# A minibinder against epoxyqueuosine reductase QueH

The starting design was a 67-residue minibinder modelled against an exposed strand of its target, the epoxyqueuosine reductase QueH from Erysipelotrichia. The structures and binding effects described here, however plausible, were all computed and not measured.

Target sequence: MVKDNKNYAKMMQKELDLLKKDPKPRLLLHVCCGPCFTIPYIELAPFFEITVYYENSNIYPKKEYDRRLEELQKYITKRQYDIKVIAPPYNNEKFNVDLEPFADLPEGHERCRICFRKRLTSLFQFASQNGYDYCGTALSISRYKSASDVNKIGDELSAKYPNVKWLFADFKKQNGYEKSLQICRDYKLYFQEYCGCIFSYQKYQKKVKNKQLEDKKT

Starting design: QRRLTQDGREFRLEVDADSMEELFPIYDEVRAELRAAAGGDAKYQNVFIKADDGIARLTMIAERPDQ

In silico complex, binder last:
Amino acid sequence: MVKDNKNYAKMMQKELDLLKKDPKPRLLLHVCCGPCFTIPYIELAPFFEITVYYENSNIYPKKEYDRRLEELQKYITKRQYDIKVIAPPYNNEKFNVDLEPFADLPEGHERCRICFRKRLTSLFQFASQNGYDYCGTALSISRYKSASDVNKIGDELSAKYPNVKWLFADFKKQNGYEKSLQICRDYKLYFQEYCGCIFSYQKYQKKVKNKQLEDKKT
Amino acid sequence: QRRLTQDGREFRLEVDADSMEELFPIYDEVRAELRAAAGGDAKYQNVFIKADDGIARLTMIAERPDQ
Repeated sequence: MVKDNKNYAKMMQKELDLLKKDPKPRLLLHVCCGPCFTIPYIELAPFFEITVYYENSNIYPKKEYDRRLEELQKYITKRQYDIKVIAPPYNNEKFNVDLEPFADLPEGHERCRICFRKRLTSLFQFASQNGYDYCGTALSISRYKSASDVNKIGDELSAKYPNVKWLFADFKKQNGYEKSLQICRDYKLYFQEYCGCIFSYQKYQKKVKNKQLEDKKT
Repeated sequence: QRRLTQDGREFRLEVDADSMEELFPIYDEVRAELRAAAGGDAKYQNVFIKADDGIARLTMIAERPDQ
């Protein structure tokens, strides 16, 4: 995908300004971790009844998947938020079948776009089947994830699910990433060291091994 | 089967099922049961639905306020 020049943060704000909040519309929000949830929730909670959707079968190994979900749950408890968190079935092997042909590509390329599409397809299916008005993702707060890629994929999927609106967003704007880091420090949240997929995990482990070898030289 | 536990002011209600689809319809019922146990002034914290290893679990926690 080619990066576009759309201002997704401005598109989000325009949509929020038009919402009726009596009652608040229902939003199914895809979340990958505690840190990525922090700022998007604060910004969106005044406008939506939010359910968190933890569809992250990409995360490898299972222990990391469990750790990120547990940290998200701990954060929600510490904030005393009264929200639903839904974690659909985890199946990393099945998830990766479509990704294996692209194993050698760098992060942020076609493999990652397929990964986003699979997770956002699950999000739309659940939202459509369960009467949500909107769905969206917190993924765009990450410096390493393209807001353009996730919003283009979300917009494309919305054509297949006309009863659910895609909430355009870019949570990196207005220092969103730095604000999320401050919350993570304040609440001592686990901050993951790789994207989550087995392909990024393998690169992370190689980096750790190389650092250990360099440390032995000193 | 439903498992209600208490640790001080914290009340925890867990329900296991074969799928999330069996858990979604009972959310309000489980919430009502937990509220009855914790008291009318209890504050709700966390609702979790996790599907893992063929088992789905709904976990709710309520905290009774200090007296």

Strand 3 of the binder paired with the target through backbone hydrogen bonds from Val47, Ile49 and Ala51 to target Ile83, Val85 and Ala87. Alongside it, helix 1 of the binder presented Met20, Phe24, Tyr27 and Arg31 to the target surface. This was the first working design.

## Step 1: Tyr27→Phe and Arg31→Phe

Carrying Tyr27→Phe and Arg31→Phe in helix 1, the modelled complex appeared less stable than the working design. Tyr27 had rested against target Lys84, and Arg31 had formed a salt bridge with target Asp82. The variant could not be placed reliably. Losing the charge pair was a plausible cause, though the two changes were not separated.

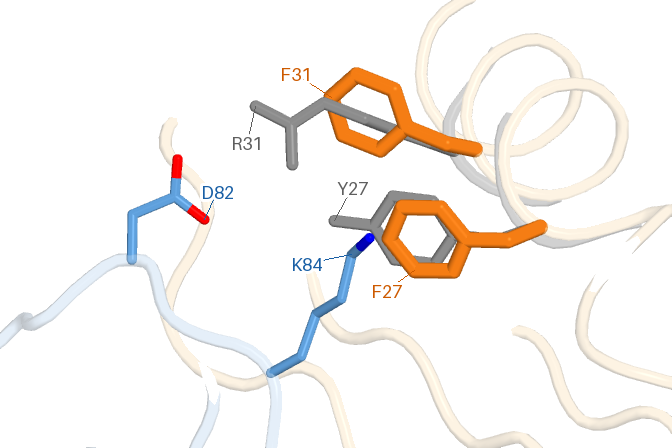
Tyr27→Phe and Arg31→Phe beside target Asp82 and Lys84, with old side chains gray, new ones orange and target residues blue. The close-ups each come from a single predicted structure, whose polar contacts are dashed; the description keeps to bonds found in a majority of the models.

## Step 2: Met20→Arg and Asp52→Leu

The variant with Met20→Arg and Asp52→Leu was predicted to engage the target far less strongly than the working design. Met20 had lain against target Ile86, while Asp52 on strand 3 only grazed target Lys62. No dependable pose emerged. Either a charge beside a hydrophobic residue or the loss of an acid near a lysine could have hurt.

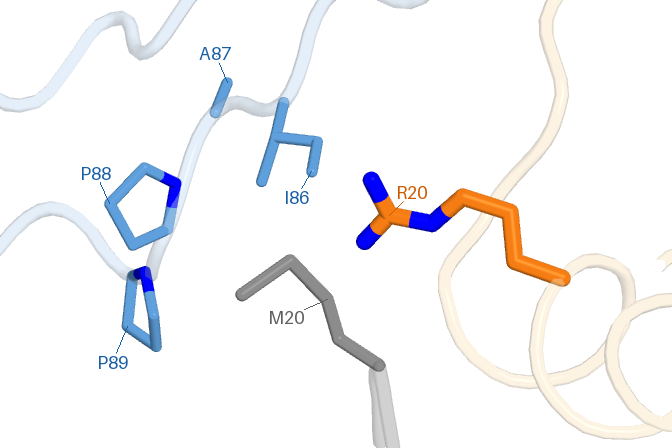
Met20→Arg, overlaid on the earlier pose, with target Ile86, Ala87, Pro88 and Pro89.

## Step 3: Val30→Thr

After Val30→Thr, predicted affinity roughly held. Neither side chain at this helix 1 position made lasting contact with the target, which probably explained why a polar group of similar size mattered little. Valine stayed.

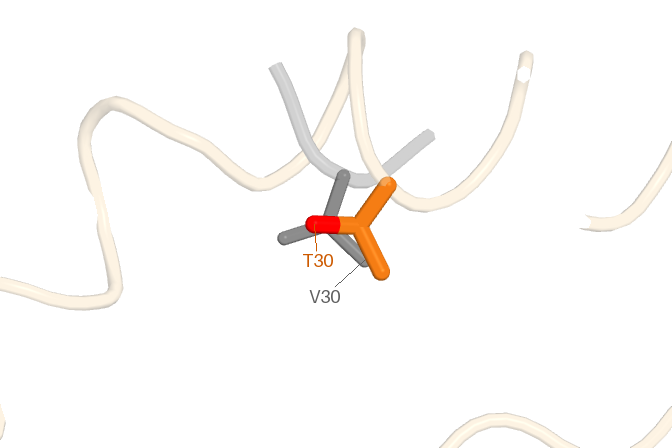
Val30→Thr, with no target residue near enough to draw.

## Step 4: Gln45→Leu

With Gln45→Leu on strand 3, predicted binding moved upward. Glutamine had only brushed target Thr77 and Tyr81, whereas leucine settled against target Gln80, which also gained a hydrogen bond from binder Glu63. A nonpolar side chain seemed to fit this target loop more closely. The change entered the working design.

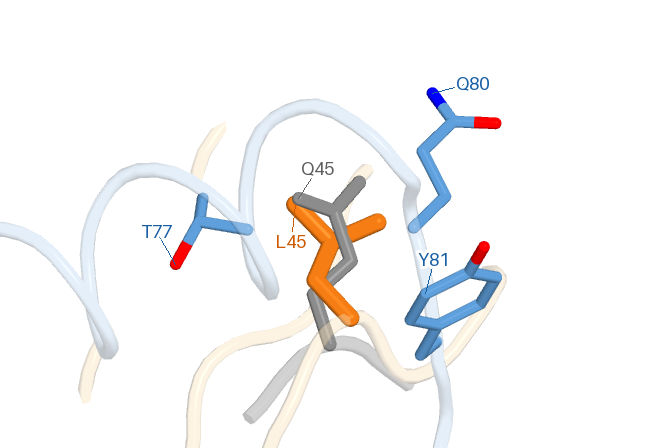
Gln45→Leu with target Thr77, Gln80 and Tyr81.

## Step 5: Arg31→Tyr and Lys43→Leu

Arg31→Tyr and Lys43→Leu took computed binding far below that of the working design. Arg31 had paired with target Asp82, and Lys43 on strand 3 had both touched and hydrogen-bonded to target Gln80. The variant had no trustworthy pose. Both changes removed a positive charge and its polar contact, so this step could not apportion the blame.

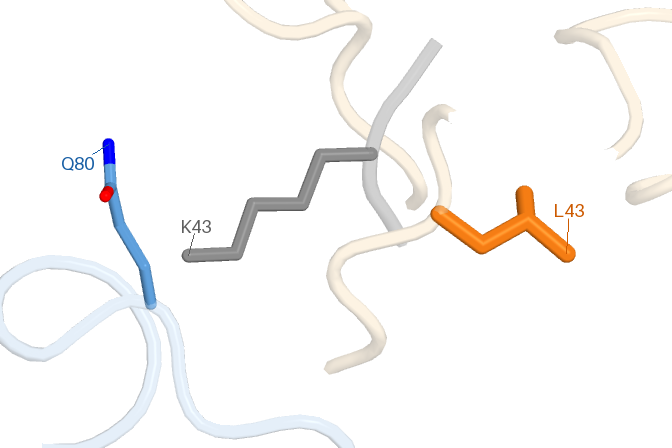
Lys43→Leu beside target Gln80.

## Step 6: Tyr27→Gln and Lys50→Asp

For Tyr27→Gln with Lys50→Asp, the prediction was far worse. Tyr27 had leaned on target Lys84. In the working design, Lys50 on strand 3 bridged to target Asp66 and lay across target Leu69 and Ala87. The variant's placement was uncertain, but a short acid facing Asp66 could have been repelled, and losing the tyrosine ring may have added to the cost.

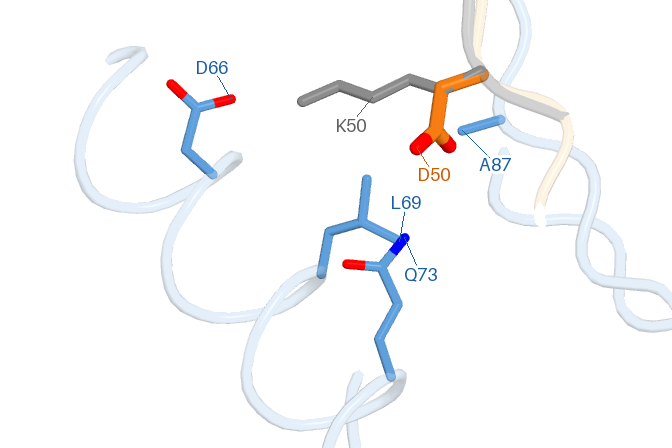
Lys50→Asp, overlaid on the earlier pose, with target Asp66, Leu69, Gln73 and Ala87.

## Step 7: Asp52→Lys

Carrying Asp52→Lys, the modelled complex appeared far less stable than the working design. There, Asp52 formed a salt bridge with target Lys62, despite also lying near target Asp66. Reversing the charge left no reliable pose, suggesting that the pairing with Lys62 mattered more than the nearby like charge.

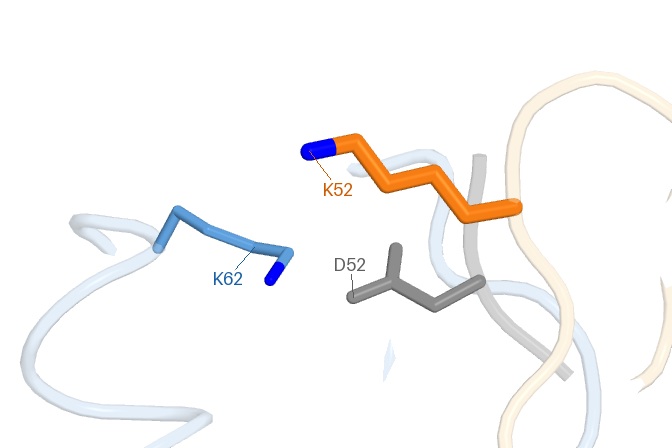
Asp52→Lys beside target Lys62.

## Step 8: Phe24→Ile and Lys43→Ser

The variant with Phe24→Ile and Lys43→Ser was predicted to engage the target much less strongly. Isoleucine still met target Phe126, as phenylalanine had, but serine lost the lysine's hold on target Gln80.

Nearby packing shifted too. Binder Met20, Tyr44 and Leu45 came off target Ile86, Asp82 and Gln80, respectively, while Tyr44 moved onto Gln80 and binder Ile49 onto Ile86. The new contacts apparently did not compensate, and either change could have been responsible.

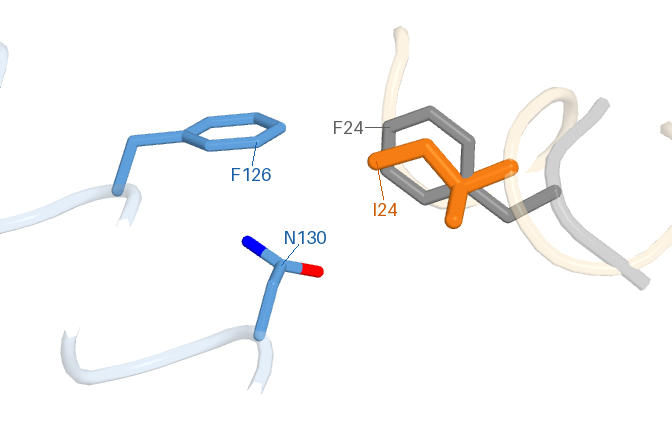
Phe24→Ile with target Phe126 and Asn130.

## Step 9: Ile49→Val

As a result of Ile49→Val in the paired strand, predicted affinity decreased. The backbone hydrogen bonds to target Val85 and Ala87 survived, although binder Lys43 stopped packing against target Gln80. The contacts at position 49 itself did not explain the drop.

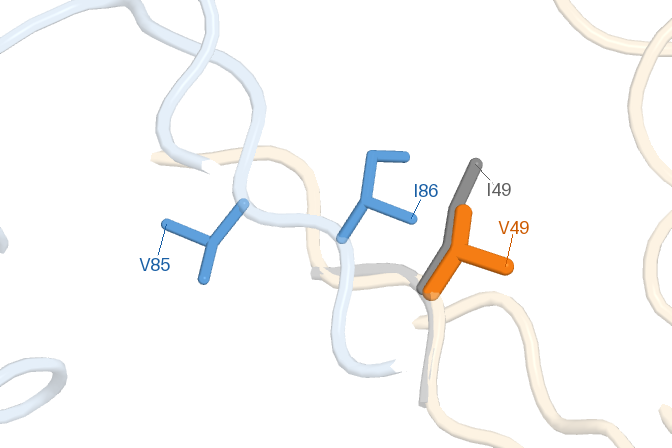
Ile49→Val with target Val85 and Ile86.

## Step 10: Ala51→Tyr

With Ala51→Tyr, predicted binding moved sharply downward. Tyrosine kept the backbone bond to target Ala87 and the contact with target Pro89, but lost the one with Pro88. A bulky ring may have sat poorly against this rigid proline pair, where a methyl group could tuck in.

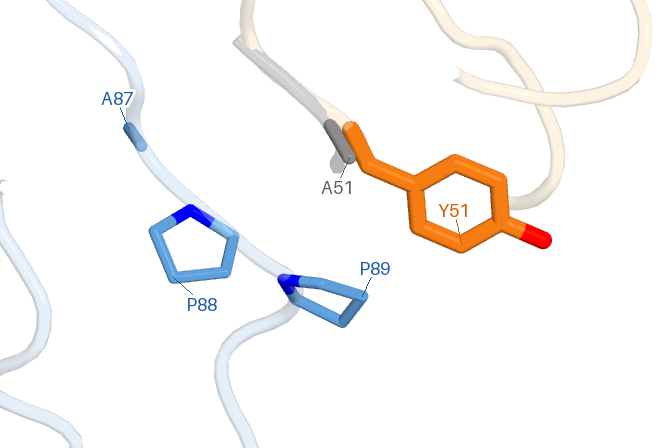
Ala51→Tyr with target Ala87, Pro88 and Pro89.

## Step 11: Phe48→Leu

Phe48→Leu on strand 3 took computed binding far above that of the working design. Leucine touched the same target residues, Gln73 and Val85, and the differences lay around it. Binder Leu45 gained packing and a backbone hydrogen bond with target Thr77, and binder Asn46 bonded to the backbone of target Gln73.

In exchange, binder Val47 lost its backbone bond to target Ile83, and target Gln80 lost its packing with binder Lys43 and its bond to binder Glu63. The smaller side chain may have let the strand settle closer to the target helix. The change was carried forward.

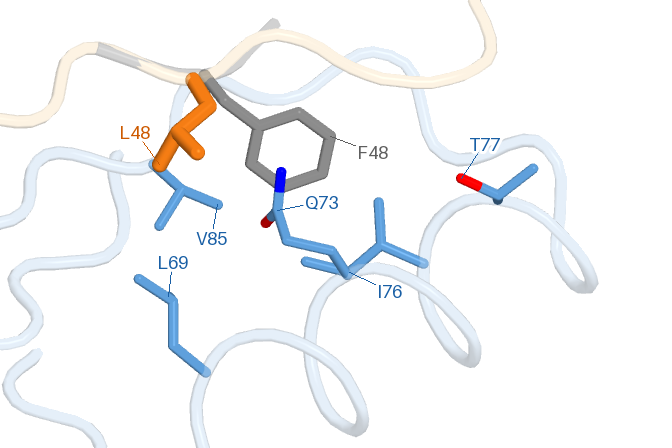
Phe48→Leu with target Leu69, Gln73, Ile76, Thr77 and Val85.

## Step 12: Tyr44→Phe and Asn46→Lys

For Tyr44→Phe with Asn46→Lys, both on strand 3, the prediction was better. Phenylalanine rested on target Asp82 as tyrosine had. Lysine still lay against target Gln73 but gave up asparagine's hydrogen bonds to Gln73 and Thr77. Binder Leu45 and Leu48 also lost packing with target Thr77 and Gln73, respectively. These contacts did not explain the gain, and neither change could be credited alone. Both were kept.

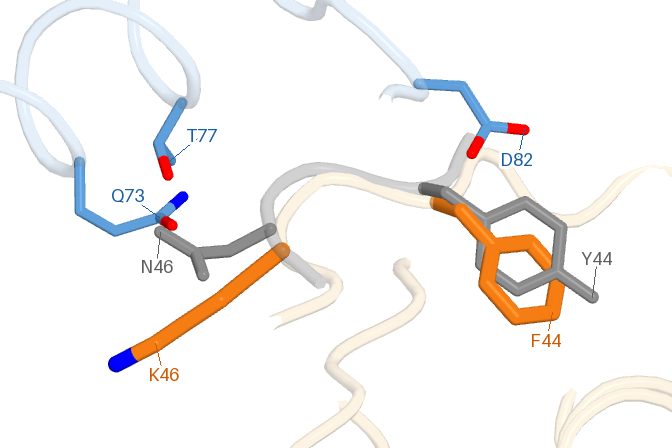
Tyr44→Phe and Asn46→Lys with target Gln73, Thr77 and Asp82.

## Step 13: Met20→Leu and Ile49→Gln

Carrying Met20→Leu and Ile49→Gln, the modelled complex appeared much less stable than the working design. Met20 had covered target Ile86 and Pro88, while Ile49 had touched target Lys84 and paired with Val85 and Ala87. No convincing pose remained. A polar residue within the paired strand, or a branched one replacing flexible methionine, might have spoiled the fit.

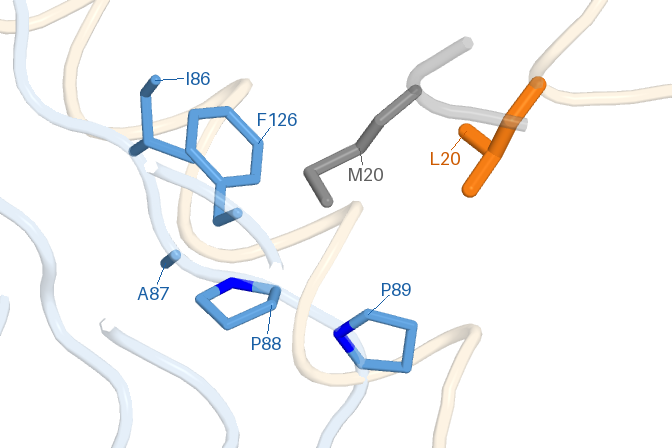
Met20→Leu, overlaid on the earlier pose, with target Ile86, Ala87, Pro88, Pro89 and Phe126.

## Step 14: Lys43→Leu

The Lys43→Leu variant was predicted to engage the target about as strongly as the working design. Leucine only skimmed target Gln80, so the lysine's hydrogen bond and packing there seemed dispensable. That pointed to Arg31→Tyr as the likelier problem in step 5, although the working design had since changed. Lysine stayed.

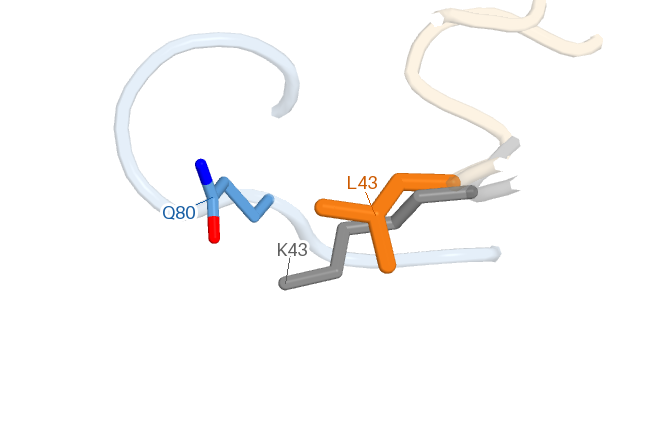
Lys43→Leu next to target Gln80.

## Step 15: Arg31→Glu

As a result of Arg31→Glu, predicted affinity decreased. The salt bridge to target Asp82 disappeared, and glutamate found no lasting partner. Binder Phe44 also left Asp82, and binder Leu45 left target Gln80, suggesting that the bridge helped to seat this end of the interface.

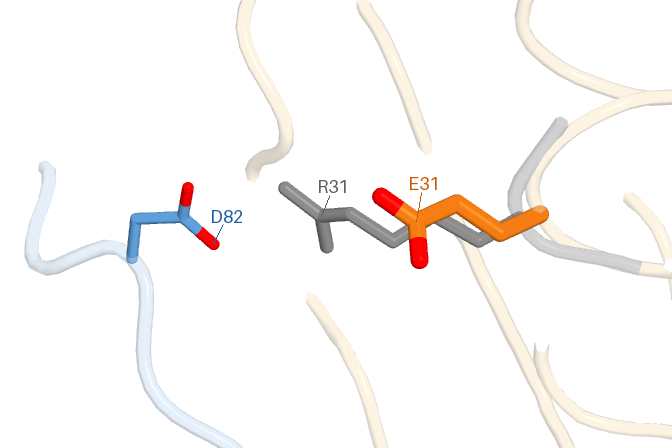
Arg31→Glu beside target Asp82.

## Step 16: Tyr27→Leu

With Tyr27→Leu, predicted binding showed no clear movement. Leucine lay against target Lys84 as tyrosine had, so an aromatic ring seemed unnecessary. Binder Met20 gained contact with target Phe126, and binder Phe24 with target Ile86 and Asn130, without evident benefit. Tyrosine was retained.

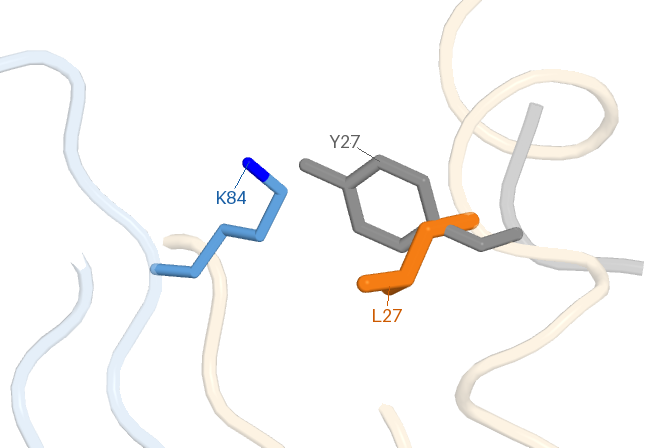
Tyr27→Leu beside target Lys84.

## Step 17: Arg31→Asn

Arg31→Asn took computed binding far below that of the working design. The short, neutral side chain made no steady contact in place of the bridge to target Asp82, and binder Leu45 again left target Gln80. The missing bridge probably contributed, but the contacts did not explain why asparagine fared worse than negatively charged glutamate.

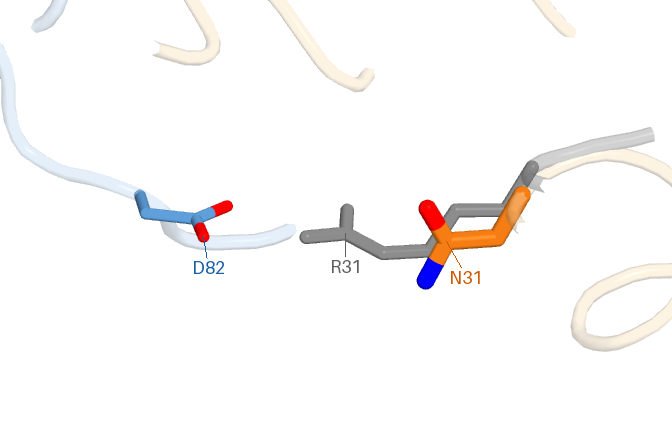
Arg31→Asn beside target Asp82.

## Final design: Tyr44→Phe, Gln45→Leu, Asn46→Lys and Phe48→Leu

The working design from step 12 was the best overall. It was predicted to bind far better than the start, with a confidently modelled interface.

Final sequence: QRRLTQDGREFRLEVDADSMEELFPIYDEVRAELRAAAGGDAKFLKVLIKADDGIARLTMIAERPDQ

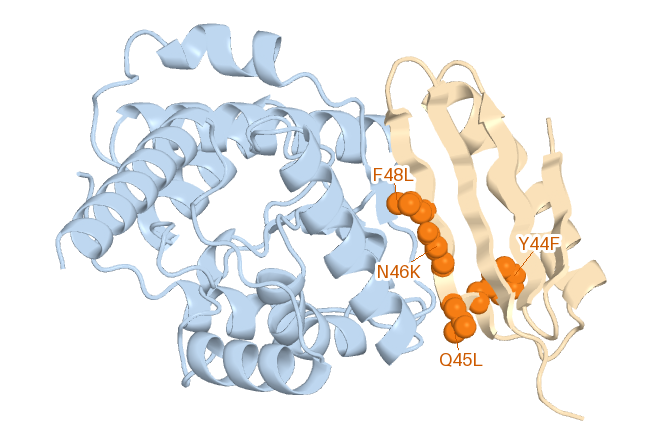
The whole final complex, with the target pale blue, the binder pale orange and side chains that differ from the start as orange spheres.

## What the predictions favored

The predictions favored a binder strand whose positions 47, 49 and 51 paired with the backbone of target Val85 and Ala87. Along it, they preferred leucine over glutamine at 45, leucine over phenylalanine at 48, isoleucine over valine at 49, and small alanine over tyrosine at 51. Binder Phe44 and Lys46 were favored as a pair.

Charge pairs flanked that strand: binder Arg31 with target Asp82 at one end, and binder Asp52 with target Lys62 at the other. Binder Lys50, facing target Asp66, and hydrophobic Met20 and Phe24, over target Ile86 and Phe126, also looked worth keeping, though each was changed only in combination. Binder positions 27, 30 and 43 each tolerated a substitution.

The changes most clearly predicted to be worth avoiding were replacing Arg31, reversing the charge at 52, shortening Ile49 and adding bulk at 51.